Substitutions in a nanobody directed at a TnsA endonuclease domain protein

The target is a TnsA endonuclease C-terminal domain-containing protein from Gammaproteobacteria.

Target sequence: MKYWEEKEIPWAIITEKDFSKTVFLNIQWLYPAQSEELDQSALQNYFNLFVHAFAKNPDELITEVAQGLNVSYDLEPGEALYWLRNLLARHYFLFDLRLHYRKVTASMLTLNGHDEDAGEVKHVSG

Starting nanobody binder, numbered sequentially along the chain: QVQLQESGGGLVQAGGSLRLSCAASERAFRHYYMGWFRQAPGREREFLAQITSRRGRTYYAESVKDRTTISRDNAKNTVYLEMNNLNADDTGIYFCAALIPDPSSGDWHPGYWGQGTQVTVSS

Here is the predicted structure of the unmutated complex.
Amino acid sequence: MKYWEEKEIPWAIITEKDFSKTVFLNIQWLYPAQSEELDQSALQNYFNLFVHAFAKNPDELITEVAQGLNVSYDLEPGEALYWLRNLLARHYFLFDLRLHYRKVTASMLTLNGHDEDAGEVKHVSG
Amino acid sequence: QVQLQESGGGLVQAGGSLRLSCAASERAFRHYYMGWFRQAPGREREFLAQITSRRGRTYYAESVKDRTTISRDNAKNTVYLEMNNLNADDTGIYFCAALIPDPSSGDWHPGYWGQGTQVTVSS
């Protein structure tokens, strides 16, 4: 009886800690991509590719959509995810950072205008 | 914008070889799969070879695969085409291209072209 009540309090603290941890992990994954010197035309080409794929697969995880593109276009290993990461870091797509990026489905994304300078704070919900 | 410049064309004797270079801007080169194409007079551009960006996997048109090599040097931002045993049918303008994936066709297509370099094979 008593240990259930004690676990509720630690459970709430663990939940908030896990939530903060998730935001940190997403930012840790995205932040290095912001410093990449990327060709703007290549970014636009891969943005268009992902927009099309996400529209066709709204209930799929964005990482699985990326893997599907890797197979469909015979891309080098990890290349589709590399471009997805860069597009997310540069705000081409927005998602709730309280959800780990590996759990985001295509329908959870918001399309956004391009803004290279805004990848740091705008993507942190809250 | 992707900028590509071919060089190494000219007059070649039948049975001879060609080696073409295509220089790209550093930023454009490392992000693109690259291809070589040619255009004979009065014909459409024909695919010859392509190469992936990092691992350098190669693909060749069946008609030329036995005598053609595509390669790239990422440190020099350059892609190369070598072709041996030339004949009169190899005369044409040779183009390098940066390839982009096209969601409407589900395939790769040349998104950006170089200016081309003339190759003429004399008998």

All structures and effects are computational predictions, without experimental confirmation.

1. Tyr33→Gly removes a CDR1 side chain that rests against target Leu75 and Glu79 and hydrogen-bonds to Glu79 and the Glu76 backbone. Assessed against the target, the mutant shows a predicted loss in affinity, so the starting design stays. Gly33 makes no lasting contact, and binder Arg54 loses its bonds to target Glu76. Without a side chain, this position probably cannot support the contact with that target loop.

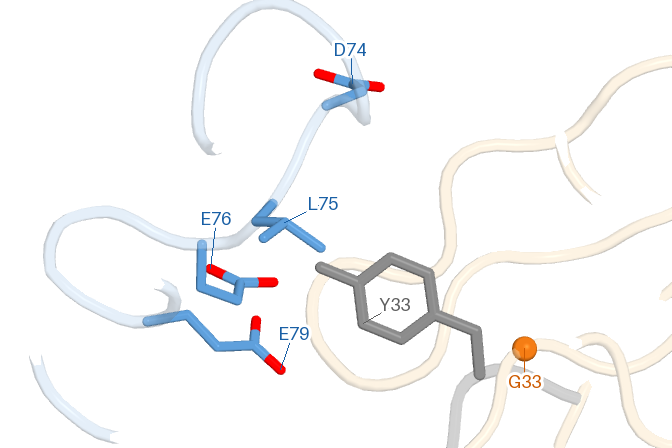
Tyr33→Gly, with the old side chain in gray, the new residue in orange and target Asp74, Leu75, Glu76 and Glu79 in blue. Here and below, any dashes link polar atoms that lie close in one sampled model; a bond that most other predictions lack is treated as absent in the text.

2. Tyr33→Arg replaces the same tyrosine with a long, positive side chain. The resulting mutant is predicted to bind more tightly than the best design so far and is carried forward. Arg33 trades the tyrosine's contacts for a hydrogen bond to the target Asp74 backbone. Binder Arg55 gains a salt bridge to target Glu76, although binder Thr52 and Arg54 lose contacts there. Positive charge likely suits this acidic loop.

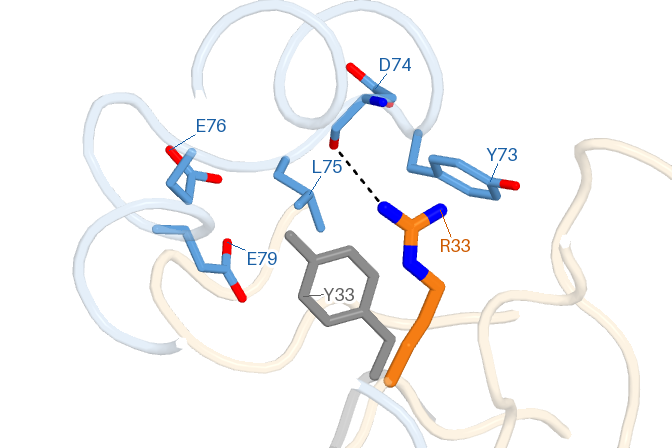
Tyr33→Arg with target Tyr73, Asp74, Leu75, Glu76 and Glu79.

3. Gly106→Pro alters a CDR3 residue that only grazes target Ser72 and Tyr73. The mutant's modelled binding outperforms that of the best design so far, and the substitution is kept. Pro106 sits against both residues, binder Ser105 gains a backbone hydrogen bond to target Tyr73, and binder Pro103 meets target Asn48. The ring probably adds packing surface while stiffening CDR3 in a suitable shape.

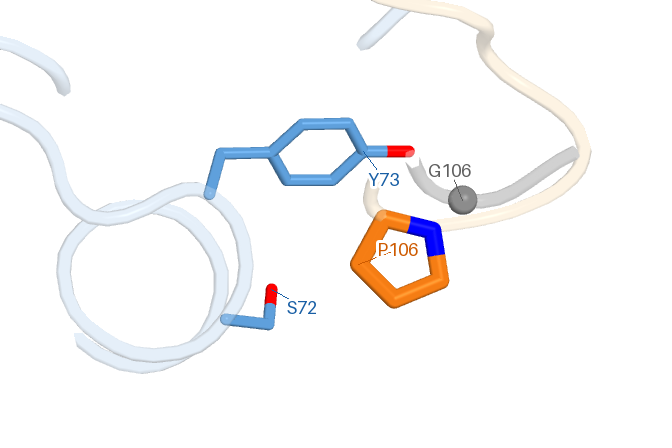
Gly106→Pro with target Ser72 and Tyr73.

4. Ser105→Asp puts a negative charge on the CDR3 residue whose backbone bonds to target Tyr73. Judged against the best design so far, the predicted hold is neither firmer nor looser, and serine stays. Asp105 loses that bond. Elsewhere, a salt bridge forms between binder Arg33 and target Asp74 while one breaks between binder Arg27 and target Glu37, so the changes may offset each other.

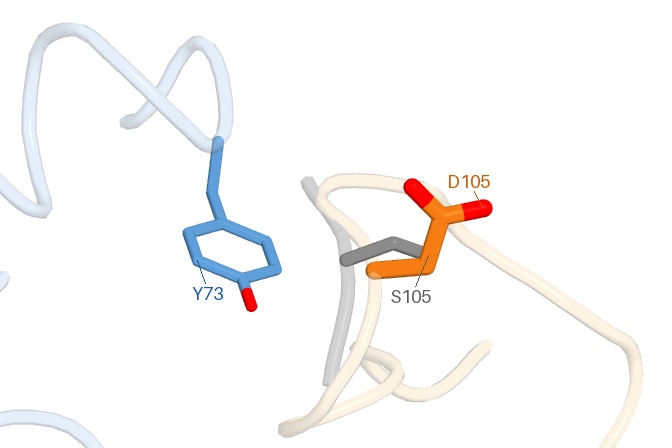
Ser105→Asp with target Tyr73.

5. Ser105→Ile gives the same neighbor of target Tyr73 a branched, nonpolar side chain. Computed binding holds steady, and the mutant is set aside. Ile105 preserves the backbone hydrogen bond, which needs no serine hydroxyl and may explain the tolerance.

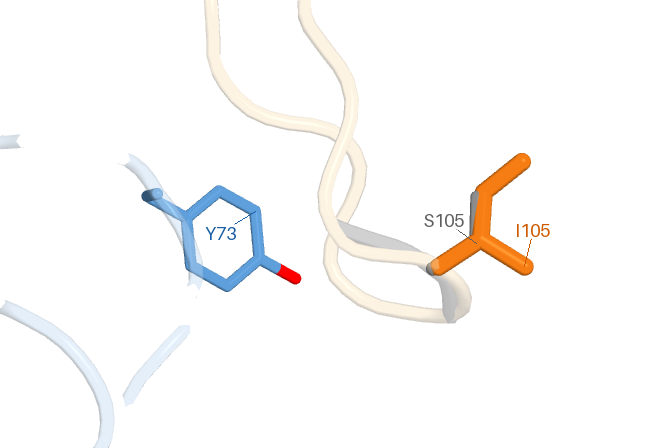
Ser105→Ile with target Tyr73.

6. Pro106→Trp exchanges the compact ring lying against target Ser72 and Tyr73 for a bulky aromatic group. The mutant shows a large loss in predicted affinity, so proline stays. No reliable binding arrangement emerges, leaving the new contacts unknown. Tryptophan may be too large for the site, and it also lacks proline's backbone restraint.

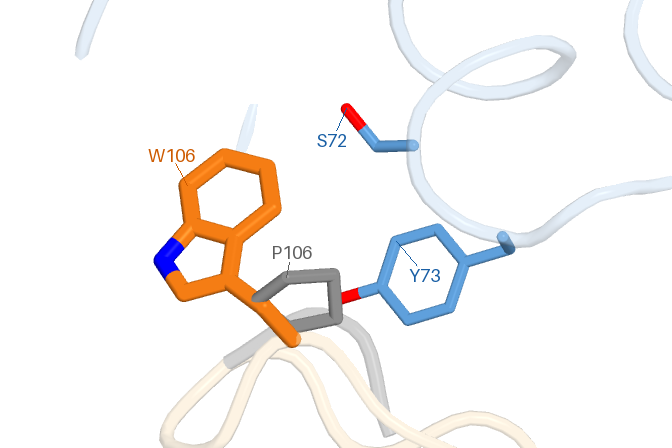
Pro106→Trp with target Ser72 and Tyr73.

7. Pro101→Lys changes a CDR3 residue nestled against target Leu49 and Tyr73. The resulting mutant is expected to bind far more loosely than the best design so far and is dropped. Lys101 still touches both residues and adds a backbone hydrogen bond to target Asn45, but binder Arg33 and Asp102 lose hydrogen bonds to target Tyr73. A flexible, charged residue probably suits this nonpolar patch poorly and lets the loop shift.

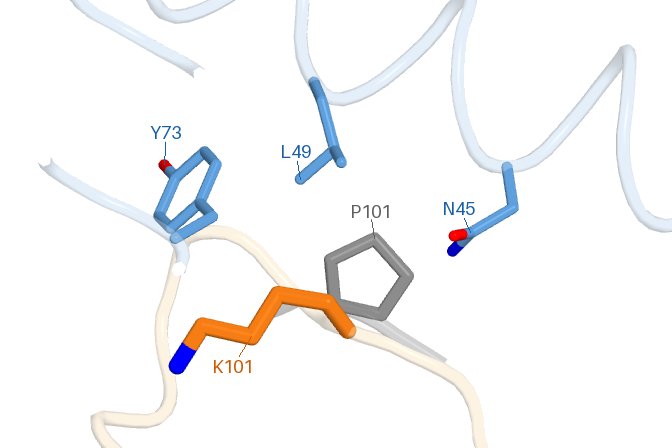
Pro101→Lys with target Asn45, Leu49 and Tyr73.

8. Ser53→Pro affects a CDR2 residue in marginal contact with target Glu79. In predicted binding, the mutant surpasses the best design so far and replaces it. Pro53 itself only brushes target Glu76 and Glu79, while binder Thr52, Arg27 and Tyr32 gain packing against target Glu76, Leu38 and Asp39, respectively. The proline's own contacts do not explain the gain, which may come from a more rigid CDR2.

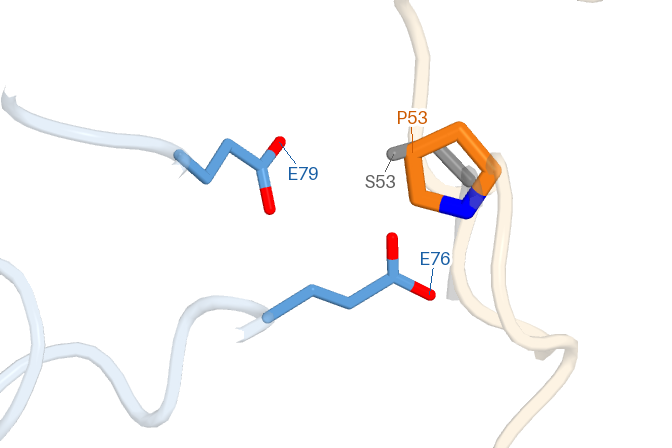
Ser53→Pro with target Glu76 and Glu79.

9. Ile100→Leu moves the branch point of a CDR3 side chain that leans on target Asn45. The modelled grip is neither firmer nor looser than that of the best design so far, so isoleucine remains. Leu100 keeps the contact and also reaches target Ala42, while CDR1 gains some contacts and loses others. The two similar side chains appear interchangeable here.

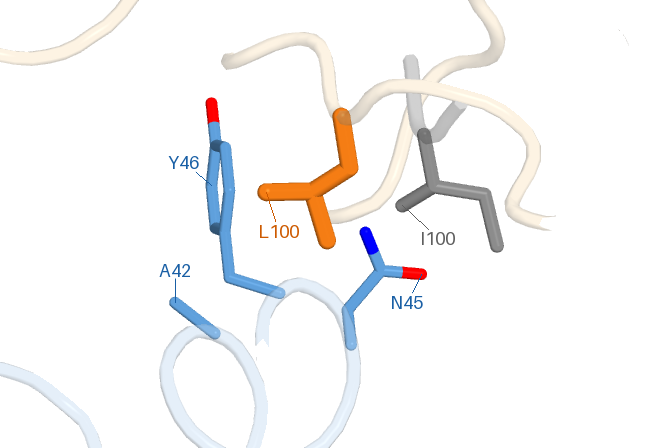
Ile100→Leu with target Ala42, Asn45 and Tyr46.

10. Ala28→Ile enlarges a CDR1 residue that has no persistent target contact. Predicted binding is unchanged, and alanine is retained. Ile28 just reaches target Asp39, whose charged side chain probably offers little to a hydrocarbon group.

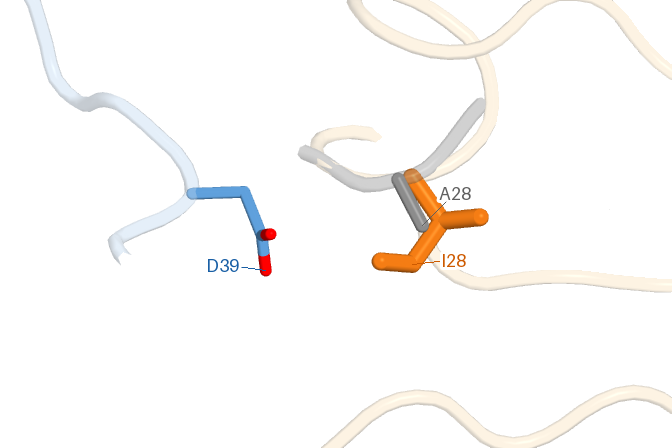
Ala28→Ile with target Asp39.

11. Arg57→Asn shortens and neutralizes a CDR2 residue that forms a salt bridge with target Asp74 and hydrogen-bonds to the Asp74 and Leu75 backbones. The mutant shows essentially no change in computed affinity and is not adopted. Asn57 loses all these interactions, so the contacts do not account for the result. Such polar bonds may gain little over those the same groups make with water.

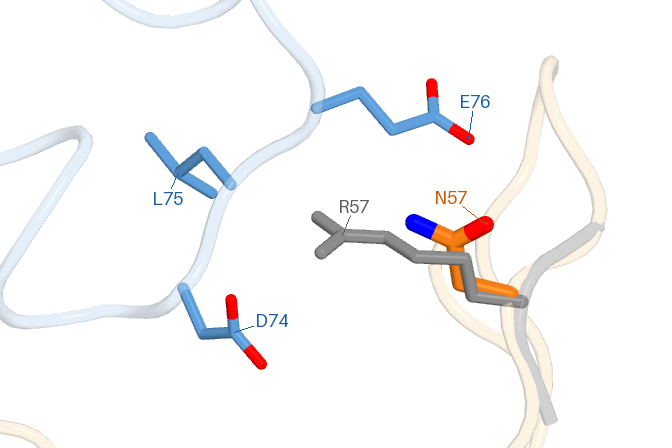
Arg57→Asn with target Asp74, Leu75 and Glu76.

12. Tyr112→Trp widens a CDR3 aromatic residue that skims target Ser41 and Asn45. The resulting mutant is predicted to bind about as tightly as the best design so far, which stands. Trp112 settles against Ser41, but binder Arg27 loses packing with target Leu38 and Asp39, and binder Glu26 approaches the like-charged Asp39. These costs may cancel the added contact.

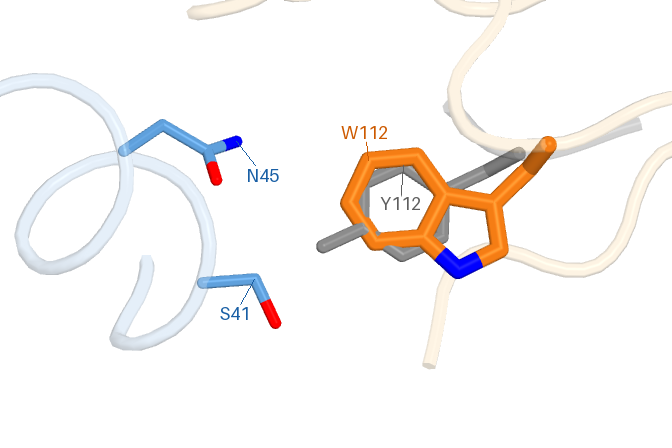
Tyr112→Trp with target Ser41 and Asn45.

13. Thr52→Leu replaces a CDR2 residue that both touches and hydrogen-bonds to target Glu76. The mutant's modelled binding parallels that of the best design so far, and threonine stays. Leu52 keeps the packing without the hydrogen bond, suggesting that this bond contributes little.

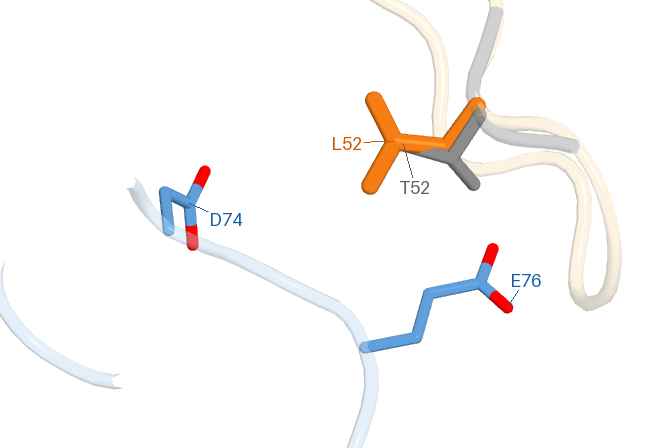
Thr52→Leu with target Asp74 and Glu76.

14. Ser105→Ala removes the hydroxyl from the CDR3 residue bonded through its backbone to target Tyr73. Compared with the best design so far, the expected hold is no firmer or looser, and serine again remains. Ala105 keeps the bond. Together with the aspartate and isoleucine results, this suggests that the side chain matters little.

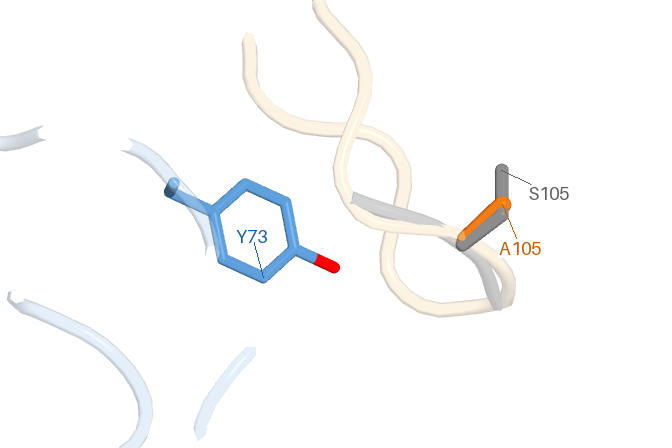
Ser105→Ala with target Tyr73.

15. Tyr59→Val trims a CDR2 residue that hydrogen-bonds to target Asp74. Computed binding stays level, and the substitution is not taken up. Val59 has no stable target contact. The lost bond may be dispensable because other binder residues already engage Asp74.

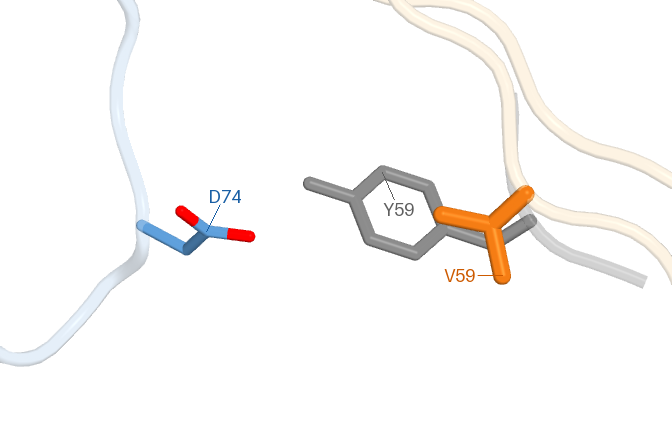
Tyr59→Val with target Asp74.

16. Ile100→Pro places a ring in the CDR3 backbone where isoleucine lies against target Asn45. The mutant shows a large predicted loss in affinity and is discarded. It cannot be placed reliably on the target, so no contacts explain the loss. Because leucine is tolerated, proline's restricted geometry or missing amide hydrogen may distort the loop just before binder Pro101.

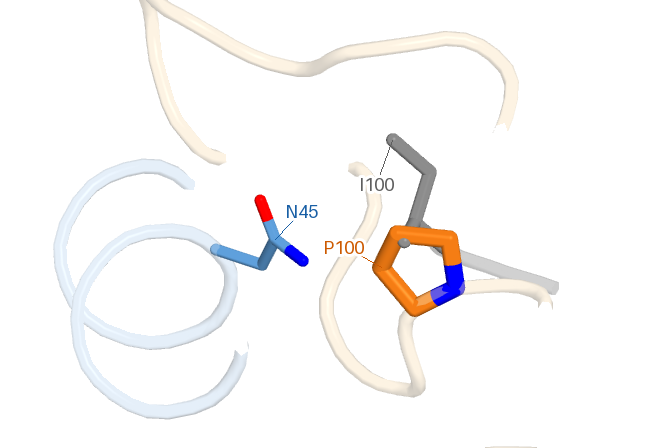
Ile100→Pro, laid onto the earlier design's pose, with target Asn45.

The best design overall is Tyr33→Arg + Ser53→Pro + Gly106→Pro. It is predicted to bind far better than the starting nanobody, and its interface is modelled with moderate confidence.

Final sequence: QVQLQESGGGLVQAGGSLRLSCAASERAFRHYRMGWFRQAPGREREFLAQITPRRGRTYYAESVKDRTTISRDNAKNTVYLEMNNLNADDTGIYFCAALIPDPSSPDWHPGYWGQGTQVTVSS

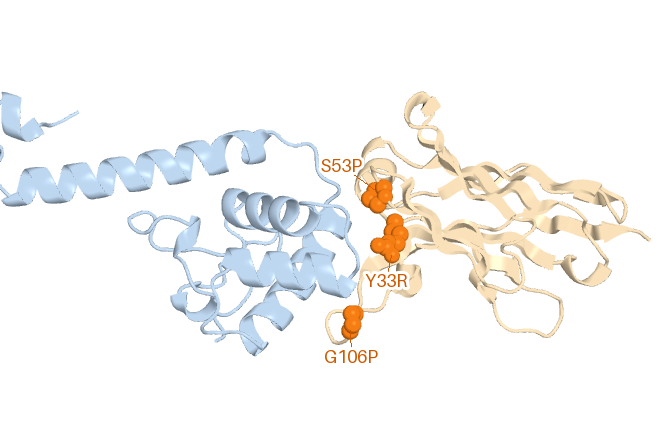
The final complex, with the target in pale blue, the binder in pale orange and the side chains of binder Arg33, Pro53 and Pro106 as orange spheres.

The predictions favor a proline-rich CDR3 fitted around target Tyr73 and the helix bearing Asn45, Leu49 and His52. Binder Pro101, Pro103, Pro106 and Trp108 supply packing, and the Asp102 backbone adds a hydrogen bond. Of the residues tried, proline does best at 101 and 106, while position 100 takes either isoleucine or leucine. Facing the target's acidic Asp74–Glu79 stretch, the predictions favor arginine at binder position 33 and proline at 53, next to Arg54 and Arg55. Binder Arg27, Arg30, His31 and Tyr32 cover the target's Glu37–Ala42 segment, but they are untested, as are positions 54, 55, 102, 103 and 108.

Binder positions 28, 52, 57, 59, 105 and 112 each tolerate the substitutions tried, even where a hydrogen bond or salt bridge disappears. The predictions argue against glycine at 33 and, more strongly, against proline at 100, lysine at 101 and tryptophan at 106.